# Minibinder variants against a DUF4325 domain-containing protein

The target was a DUF4325 domain-containing protein.

Target sequence: MEILTISVFNTVGTPFCVEADDGQKVYELIKKALQENKKVKVSFQNVEMLTSAFLNAAIGQLYKDFSEEEIKNNLSVDNIAKEDASLLKRVVITAKLYYKDPQKMEKSINEILGE

Starting minibinder: SEDEIIDEIEQLYIKLVIIQFDEKNKELRKRLIRKIRKLLSKVKRKTTLLSAIKDYLNKVEEEDEEQ

A model of the two together, with the target as the first chain:
Amino acid sequence: MEILTISVFNTVGTPFCVEADDGQKVYELIKKALQENKKVKVSFQNVEMLTSAFLNAAIGQLYKDFSEEEIKNNLSVDNIAKEDASLLKRVVITAKLYYKDPQKMEKSINEILGE
Amino acid sequence: SEDEIIDEIEQLYIKLVIIQFDEKNKELRKRLIRKIRKLLSKVKRKTTLLSAIKDYLNKVEEEDEEQ
Repeated sequence: MEILTISVFNTVGTPFCVEADDGQKVYELIKKALQENKKVKVSFQNVEMLTSAFLNAAIGQLYKDFSEEEIKNNLSVDNIAKEDASLLKRVVITAKLYYKDPQKMEKSINEILGE
Repeated sequence: SEDEIIDEIEQLYIKLVIIQFDEKNKELRKRLIRKIRKLLSKVKRKTTLLSAIKDYLNKVEEEDEEQ
């Protein structure tokens, strides 16, 4: 079984991973590896800042293309700070809900905004 | 409290980020952005995260107007 390690820092070129466009670069590497039936380890070594926009583009977006089981079995994350891991979890939970039932998410947002 | 307002901003920010790729959500994005900006106006604290959120809101509004 081949394991591909993707360095977020080396892919983005800066410790500040804030933009969706940079997250897209990471996503494309993960997507290619998963399509080639490889296991992927995403390393956040040397990353100093992560935003939800970056994390959704890089990882949340995968739930549109791959099943939860495929991602669970073939994608892991390493070298991530506790606060960033919590943020990633929140992004992933929200992305899963959206791609499972986008209309339910839209209704929930409308209810929040109607107040 | 300011911490509670910032928590609400972050929750709405994640929702906005997730739905941004769907063109049919343009009106919903505008409403979300207005809510987030209103909450931001209540926060005196300046952080790198809040600055990144403001920049993101500007980018989404720019893209929506180019249509």

All structures and binding effects here were computed rather than measured, and may not hold in an experiment.

1. I18F was disfavored by the calculation relative to the starting design, which remained the reference. In helix 1 of the binder, Ile18 rested against target Asn56, Thr94, Ala95 and Tyr98. Phenylalanine kept those partners and reached target Val91 too, but the neighboring binder Ile19 lost touch with target Tyr98. The site probably suited the shape of isoleucine better than a broad, flat ring.

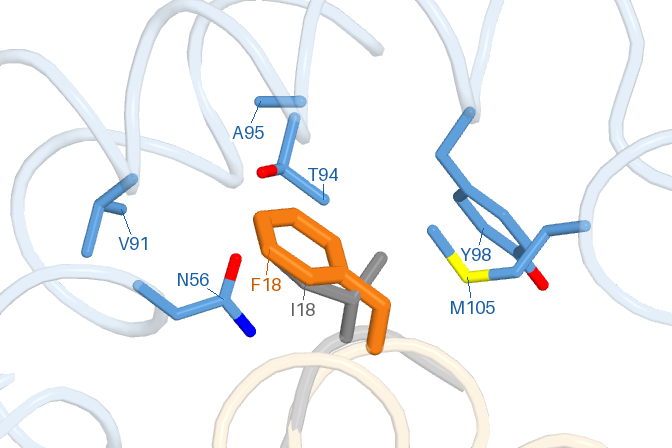
I18F beside target Asn56, Val91, Thr94, Ala95 and Tyr98, with the old side chain gray, the new one orange and target residues blue. Each close-up shows one of several predicted models, with close polar atoms joined by dashes; the discussion ignores those that don't recur across predictions.

2. The I19F/R31Y mutant had lower predicted affinity than the reference. In binder helix 1, Phe19 retained isoleucine's contacts with target Tyr98 and Ile109 and added Glu106. In helix 2, Tyr31 still lay against target Leu113 but lacked arginine's hydrogen bond to target Asn110. Either ring might have fitted poorly, and this mutant alone could not separate their effects.

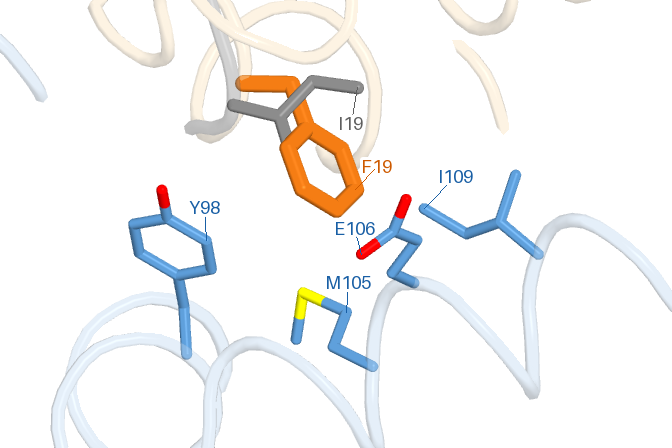
The I19F edit with target Tyr98, Met105, Glu106 and Ile109.

3. K15M left predicted affinity about the same, and the reference kept its lysine. At this helix 1 position, both side chains leaned on target Ile109 and Ile112. Lysine was probably contributing through its hydrocarbon stem, which methionine could imitate without the charge.

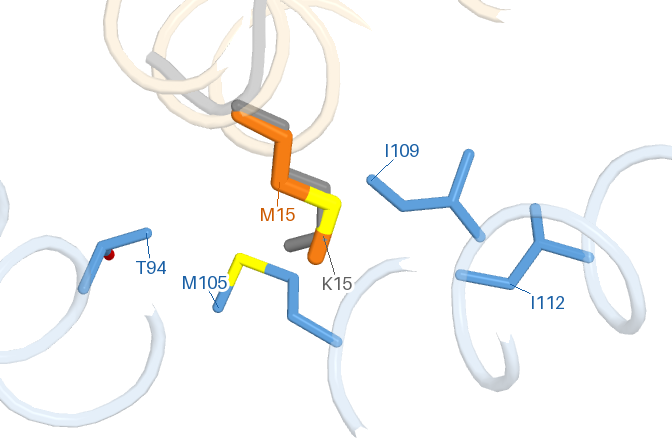
K15M among target Thr94, Met105, Ile109 and Ile112.

4. With K35I, predicted affinity was lower. Both the old and new residues in binder helix 2 touched target Leu113, while binder Lys15 lost its contact with target Ile112. Although isoleucine is chemically a natural partner for leucine, its short, branched side chain may have adapted less well here than flexible lysine.

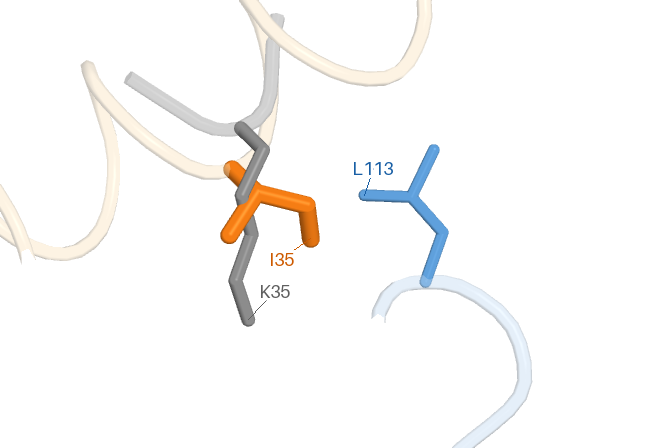
K35I next to target Leu113.

5. The calculation favored F21Y/T48K, which became the reference. In the binder loop after helix 1, Phe21 had only grazed target Asn56, whereas Tyr21 settled against target Gln61. In helix 3, Lys48 met target Met49 as threonine had. Binder Asn25 also lost its hydrogen bond and packing with target Glu106. A more polar ring beside glutamine or a longer stem beside methionine could have helped, but the pair did not reveal which mattered.

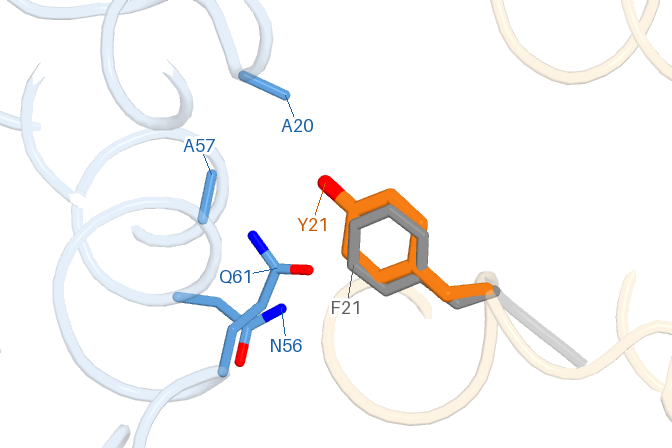
The F21Y edit with target Ala20, Asn56, Ala57 and Gln61.

6. I19W gave much lower predicted affinity than the new reference. Tryptophan in helix 1 contacted target Tyr98 and Ile109, just as isoleucine had. Around it, however, binder Lys15 came away from target Ile109, and hydrogen bonds disappeared between binder Asn25 and target Tyr98 and between binder Arg31 and target Asn110. Despite some new contacts elsewhere, the bulky indole seemed to disturb a closely fitted patch.

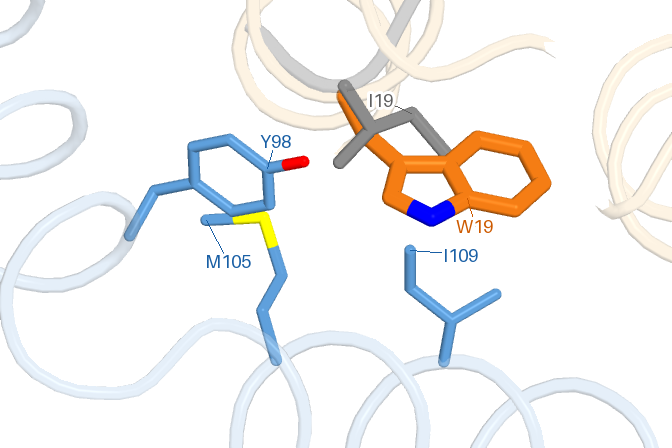
I19W alongside target Tyr98, Met105 and Ile109.

7. L32K was strongly disfavored by the calculation. Leu32 in binder helix 2 had nestled against target Ile109 and Leu113. Lysine kept the latter contact, gave up the former and made a salt bridge with target Glu106, and the binder shifted on the target. The ion pair was apparently poor compensation for putting a charge into a hydrophobic cluster.

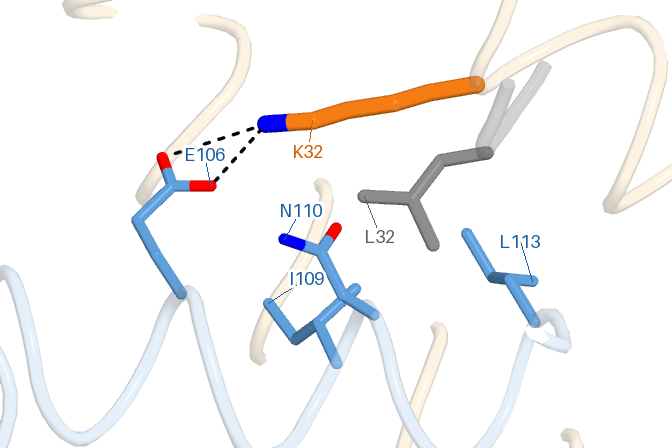
L32K with target Glu106, Ile109, Asn110 and Leu113.

8. For D22W, predicted affinity was far lower. Asp22 in the binder loop had hydrogen-bonded to target Tyr98, though it sat near the like-charged target Glu106. Tryptophan spread across target Gln61, Lys64, Tyr98 and Tyr99, hydrogen-bonding to the last. Meanwhile, binder Tyr13 and Val17 lost their hydrogen bonds to target Ala53 and Asn56, respectively. Accommodating the large ring may have compromised the seating of helix 1.

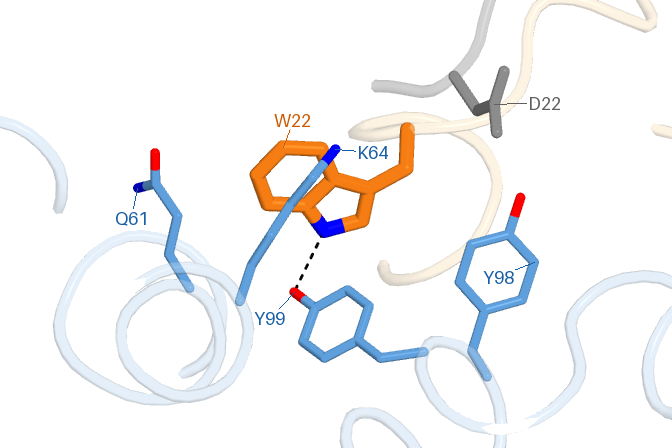
D22W among target Gln61, Lys64, Tyr98 and Tyr99.

9. Y13H lowered predicted affinity. Tyr13 in binder helix 1 had covered target Ser52 and hydrogen-bonded to the backbone of target Ala53. Histidine replaced both interactions with a hydrogen bond to that serine. The smaller ring probably could not supply tyrosine's combination of packing surface and reach.

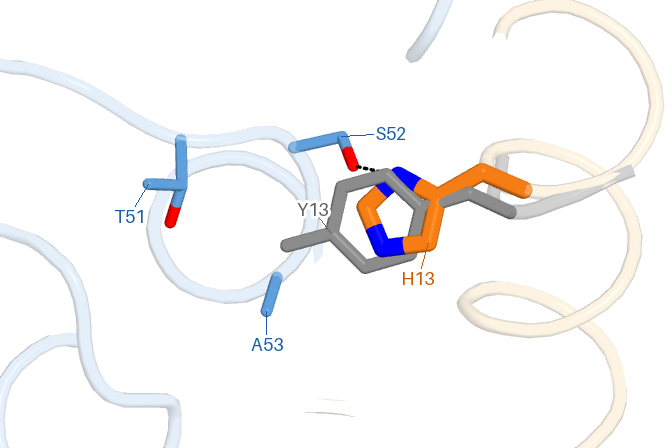
Y13H near target Thr51, Ser52 and Ala53.

10. The calculation disfavored A52I. Ala52 in binder helix 3 had made only glancing contact with target Met49 and Thr51, while isoleucine pressed against both and against target Val18. Binder Tyr13, however, lost its hydrogen bond to the target Ala53 backbone. The added bulk may have acted as a wedge more than it filled a gap.

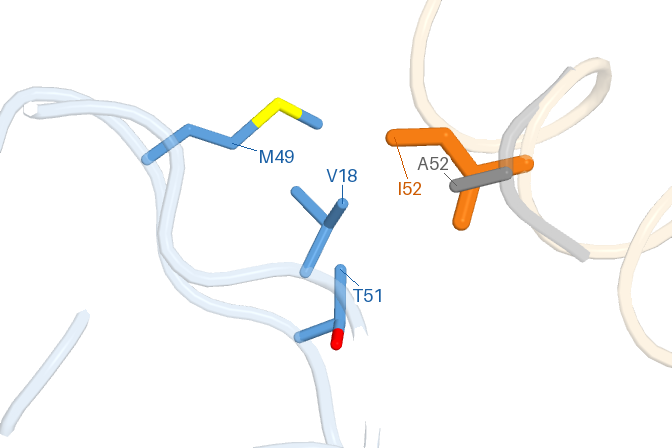
A52I facing target Val18, Met49 and Thr51.

11. N25F had higher predicted affinity and was carried into the reference. Asn25 in the binder loop had offered a hydrogen bond to target Tyr98. Phenylalanine instead lay against target Tyr98, Pro102 and Glu106, and binder Asp22 gained packing with that tyrosine. Aromatic rings pair well with tyrosine and proline, which plausibly outweighed the losses, including the hydrogen bond from the binder Val17 backbone to target Asn56.

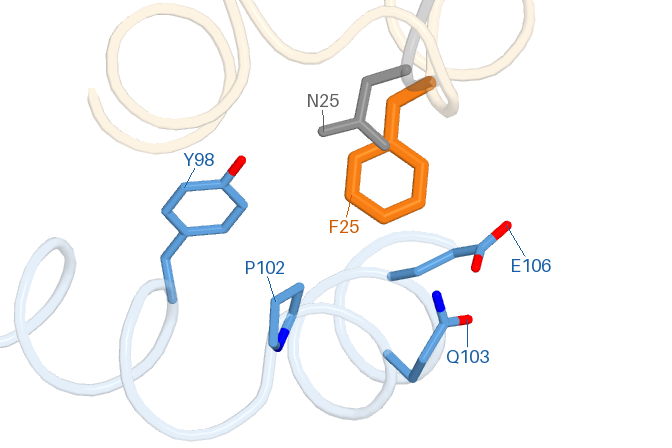
N25F with target Tyr98, Pro102, Gln103 and Glu106.

12. I14L was favored by the calculation, and this mutant took over as the reference. In helix 1, leucine touched the same target residues as isoleucine: Arg90, Val91 and Thr94. The binder Val17 backbone regained its hydrogen bond to target Asn56, although binder Glu63 now approached the like-charged target Asp21. Moving the side chain's branch point outward may have let the helix sit more comfortably.

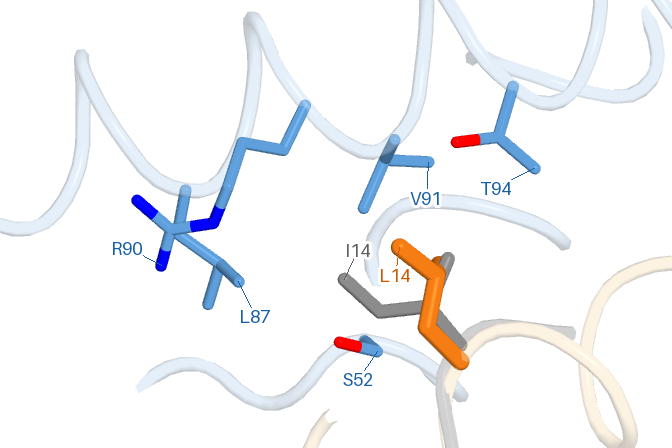
I14L amid target Ser52, Leu87, Arg90, Val91 and Thr94.

13. Predicted affinity was much lower for I18R/D22I. Binder Ile18 had occupied a largely nonpolar patch formed by target Thr94, Ala95 and Tyr98. Arginine left the latter two and hydrogen-bonded to target Asn56, Thr94 and the Val91 backbone. In the binder loop, Ile22 made no lasting contact, forfeiting aspartate's hold on target Tyr98. Burying a charge, releasing the loop or both could have been responsible.

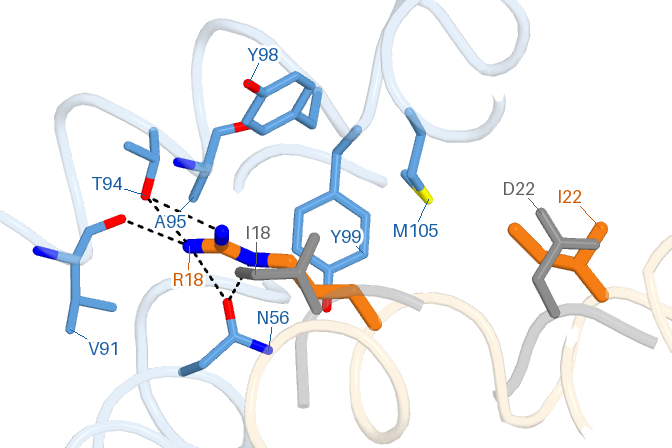
I18R/D22I with target Asn56, Val91, Thr94, Ala95, Tyr98, Tyr99 and Met105.

14. I18L came out lower in predicted affinity. Leucine preserved the contacts with target Thr94, Ala95 and Tyr98 and added Asn56. However, binder Leu14 parted from target Arg90, binder Val17 lost its backbone hydrogen bond, and binder Asp22 lost its packing against target Tyr98. Together with I18F, this suggested that the site needed isoleucine's particular shape as well as its hydrophobicity.

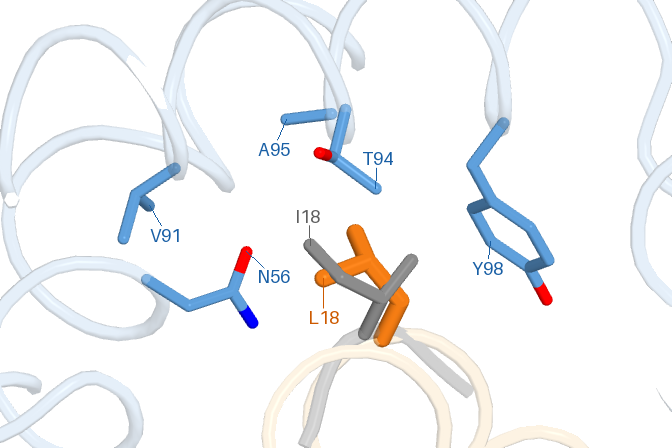
I18L beside target Asn56, Val91, Thr94, Ala95 and Tyr98.

15. R31K made no appreciable difference to predicted affinity, so the reference stood. Arg31 in binder helix 2 had hydrogen-bonded to target Asn110 and rested on target Leu113. Lysine only brushed those residues and target Glu115. That such loose contact sufficed implied that the hydrogen bond contributed little.

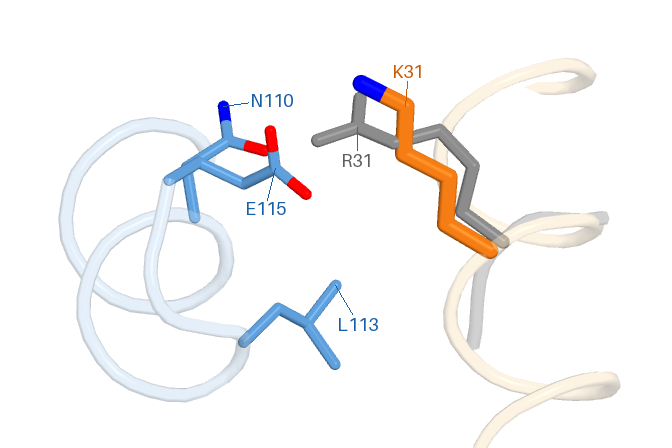
R31K near target Asn110, Leu113 and Glu115.

16. Y21F/F25Y was neither favored nor disfavored by the calculation and was not kept. In the binder loop, Tyr21 by now only skimmed the target, whereas Phe21 sat against target Ala57 and Gln61. Binder Tyr25 stayed on target Tyr98 and Glu106, gaining a hydrogen bond to the glutamate but losing target Pro102. The edits may each have been neutral, or their effects may have canceled.

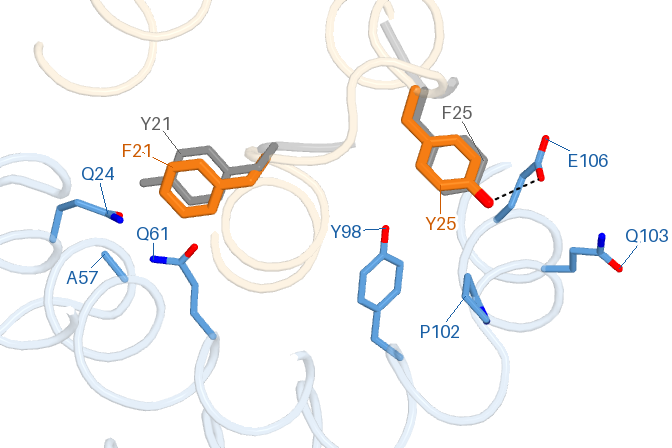
Y21F/F25Y with target Ala57, Gln61, Tyr98, Pro102 and Glu106.

17. R31Y on its own gave lower predicted affinity than the reference. Tyrosine in helix 2 maintained contact with target Leu113 but dropped the hydrogen bond to target Asn110. Since lysine had lost that bond without penalty, a likelier explanation was a preference for a flexible, positive side chain near target Glu115.

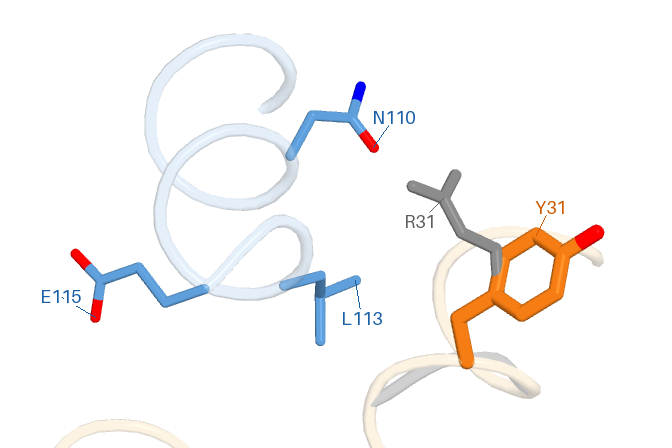
R31Y near target Asn110, Leu113 and Glu115.

The best design overall was mutant 12, which carried I14L/F21Y/N25F/T48K. Its predicted affinity was much higher than that of the start, and its interface was modelled with confidence.

Final sequence: SEDEIIDEIEQLYLKLVIIQYDEKFKELRKRLIRKIRKLLSKVKRKTKLLSAIKDYLNKVEEEDEEQ

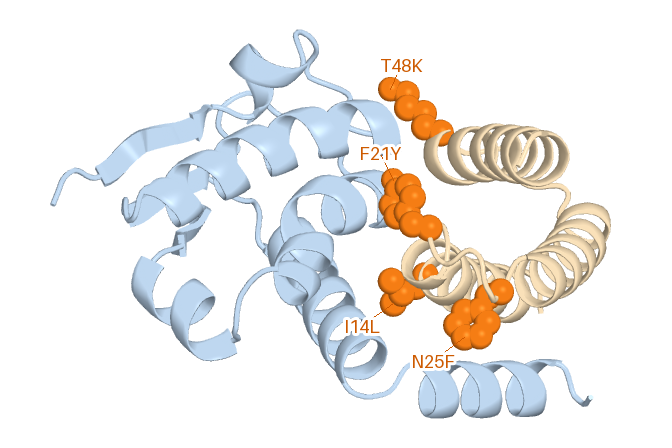
The final complex, with the target pale blue, the binder pale orange and side chains that differ from the start as orange spheres.

The predictions favored a binder that met the target's nonpolar surfaces with closely fitted, medium-sized aliphatic side chains. In helix 1, these were Leu14 against target Arg90, Val91 and Thr94, Ile18 against target Thr94, Ala95 and Tyr98, and Ile19 against target Tyr98 and Ile109. Helix 2 extended the patch with Leu32 on target Ile109 and Leu113. Branching appeared to matter, since leucine was preferred at binder position 14 and isoleucine at 18.

Around that core, the calculation favored binder Tyr13 reaching the target Ala53 backbone, binder Asp22 hydrogen-bonding to target Tyr98, and an aromatic ring at binder position 25 beside the same tyrosine. Long, flexible side chains suited binder positions 15 (lysine or methionine), 31 (arginine or lysine) and 35 (lysine). Binder Tyr21 and Lys48 were supported only as a pair.

The predictions argued against a charge at binder position 32, large rings at 18, 19 or 22, histidine at 13, tyrosine at 31, and isoleucine at 35 or 52. Several of those edits added contacts of their own while neighbors lost theirs, so each side chain was best judged by its predicted effect on the whole interface.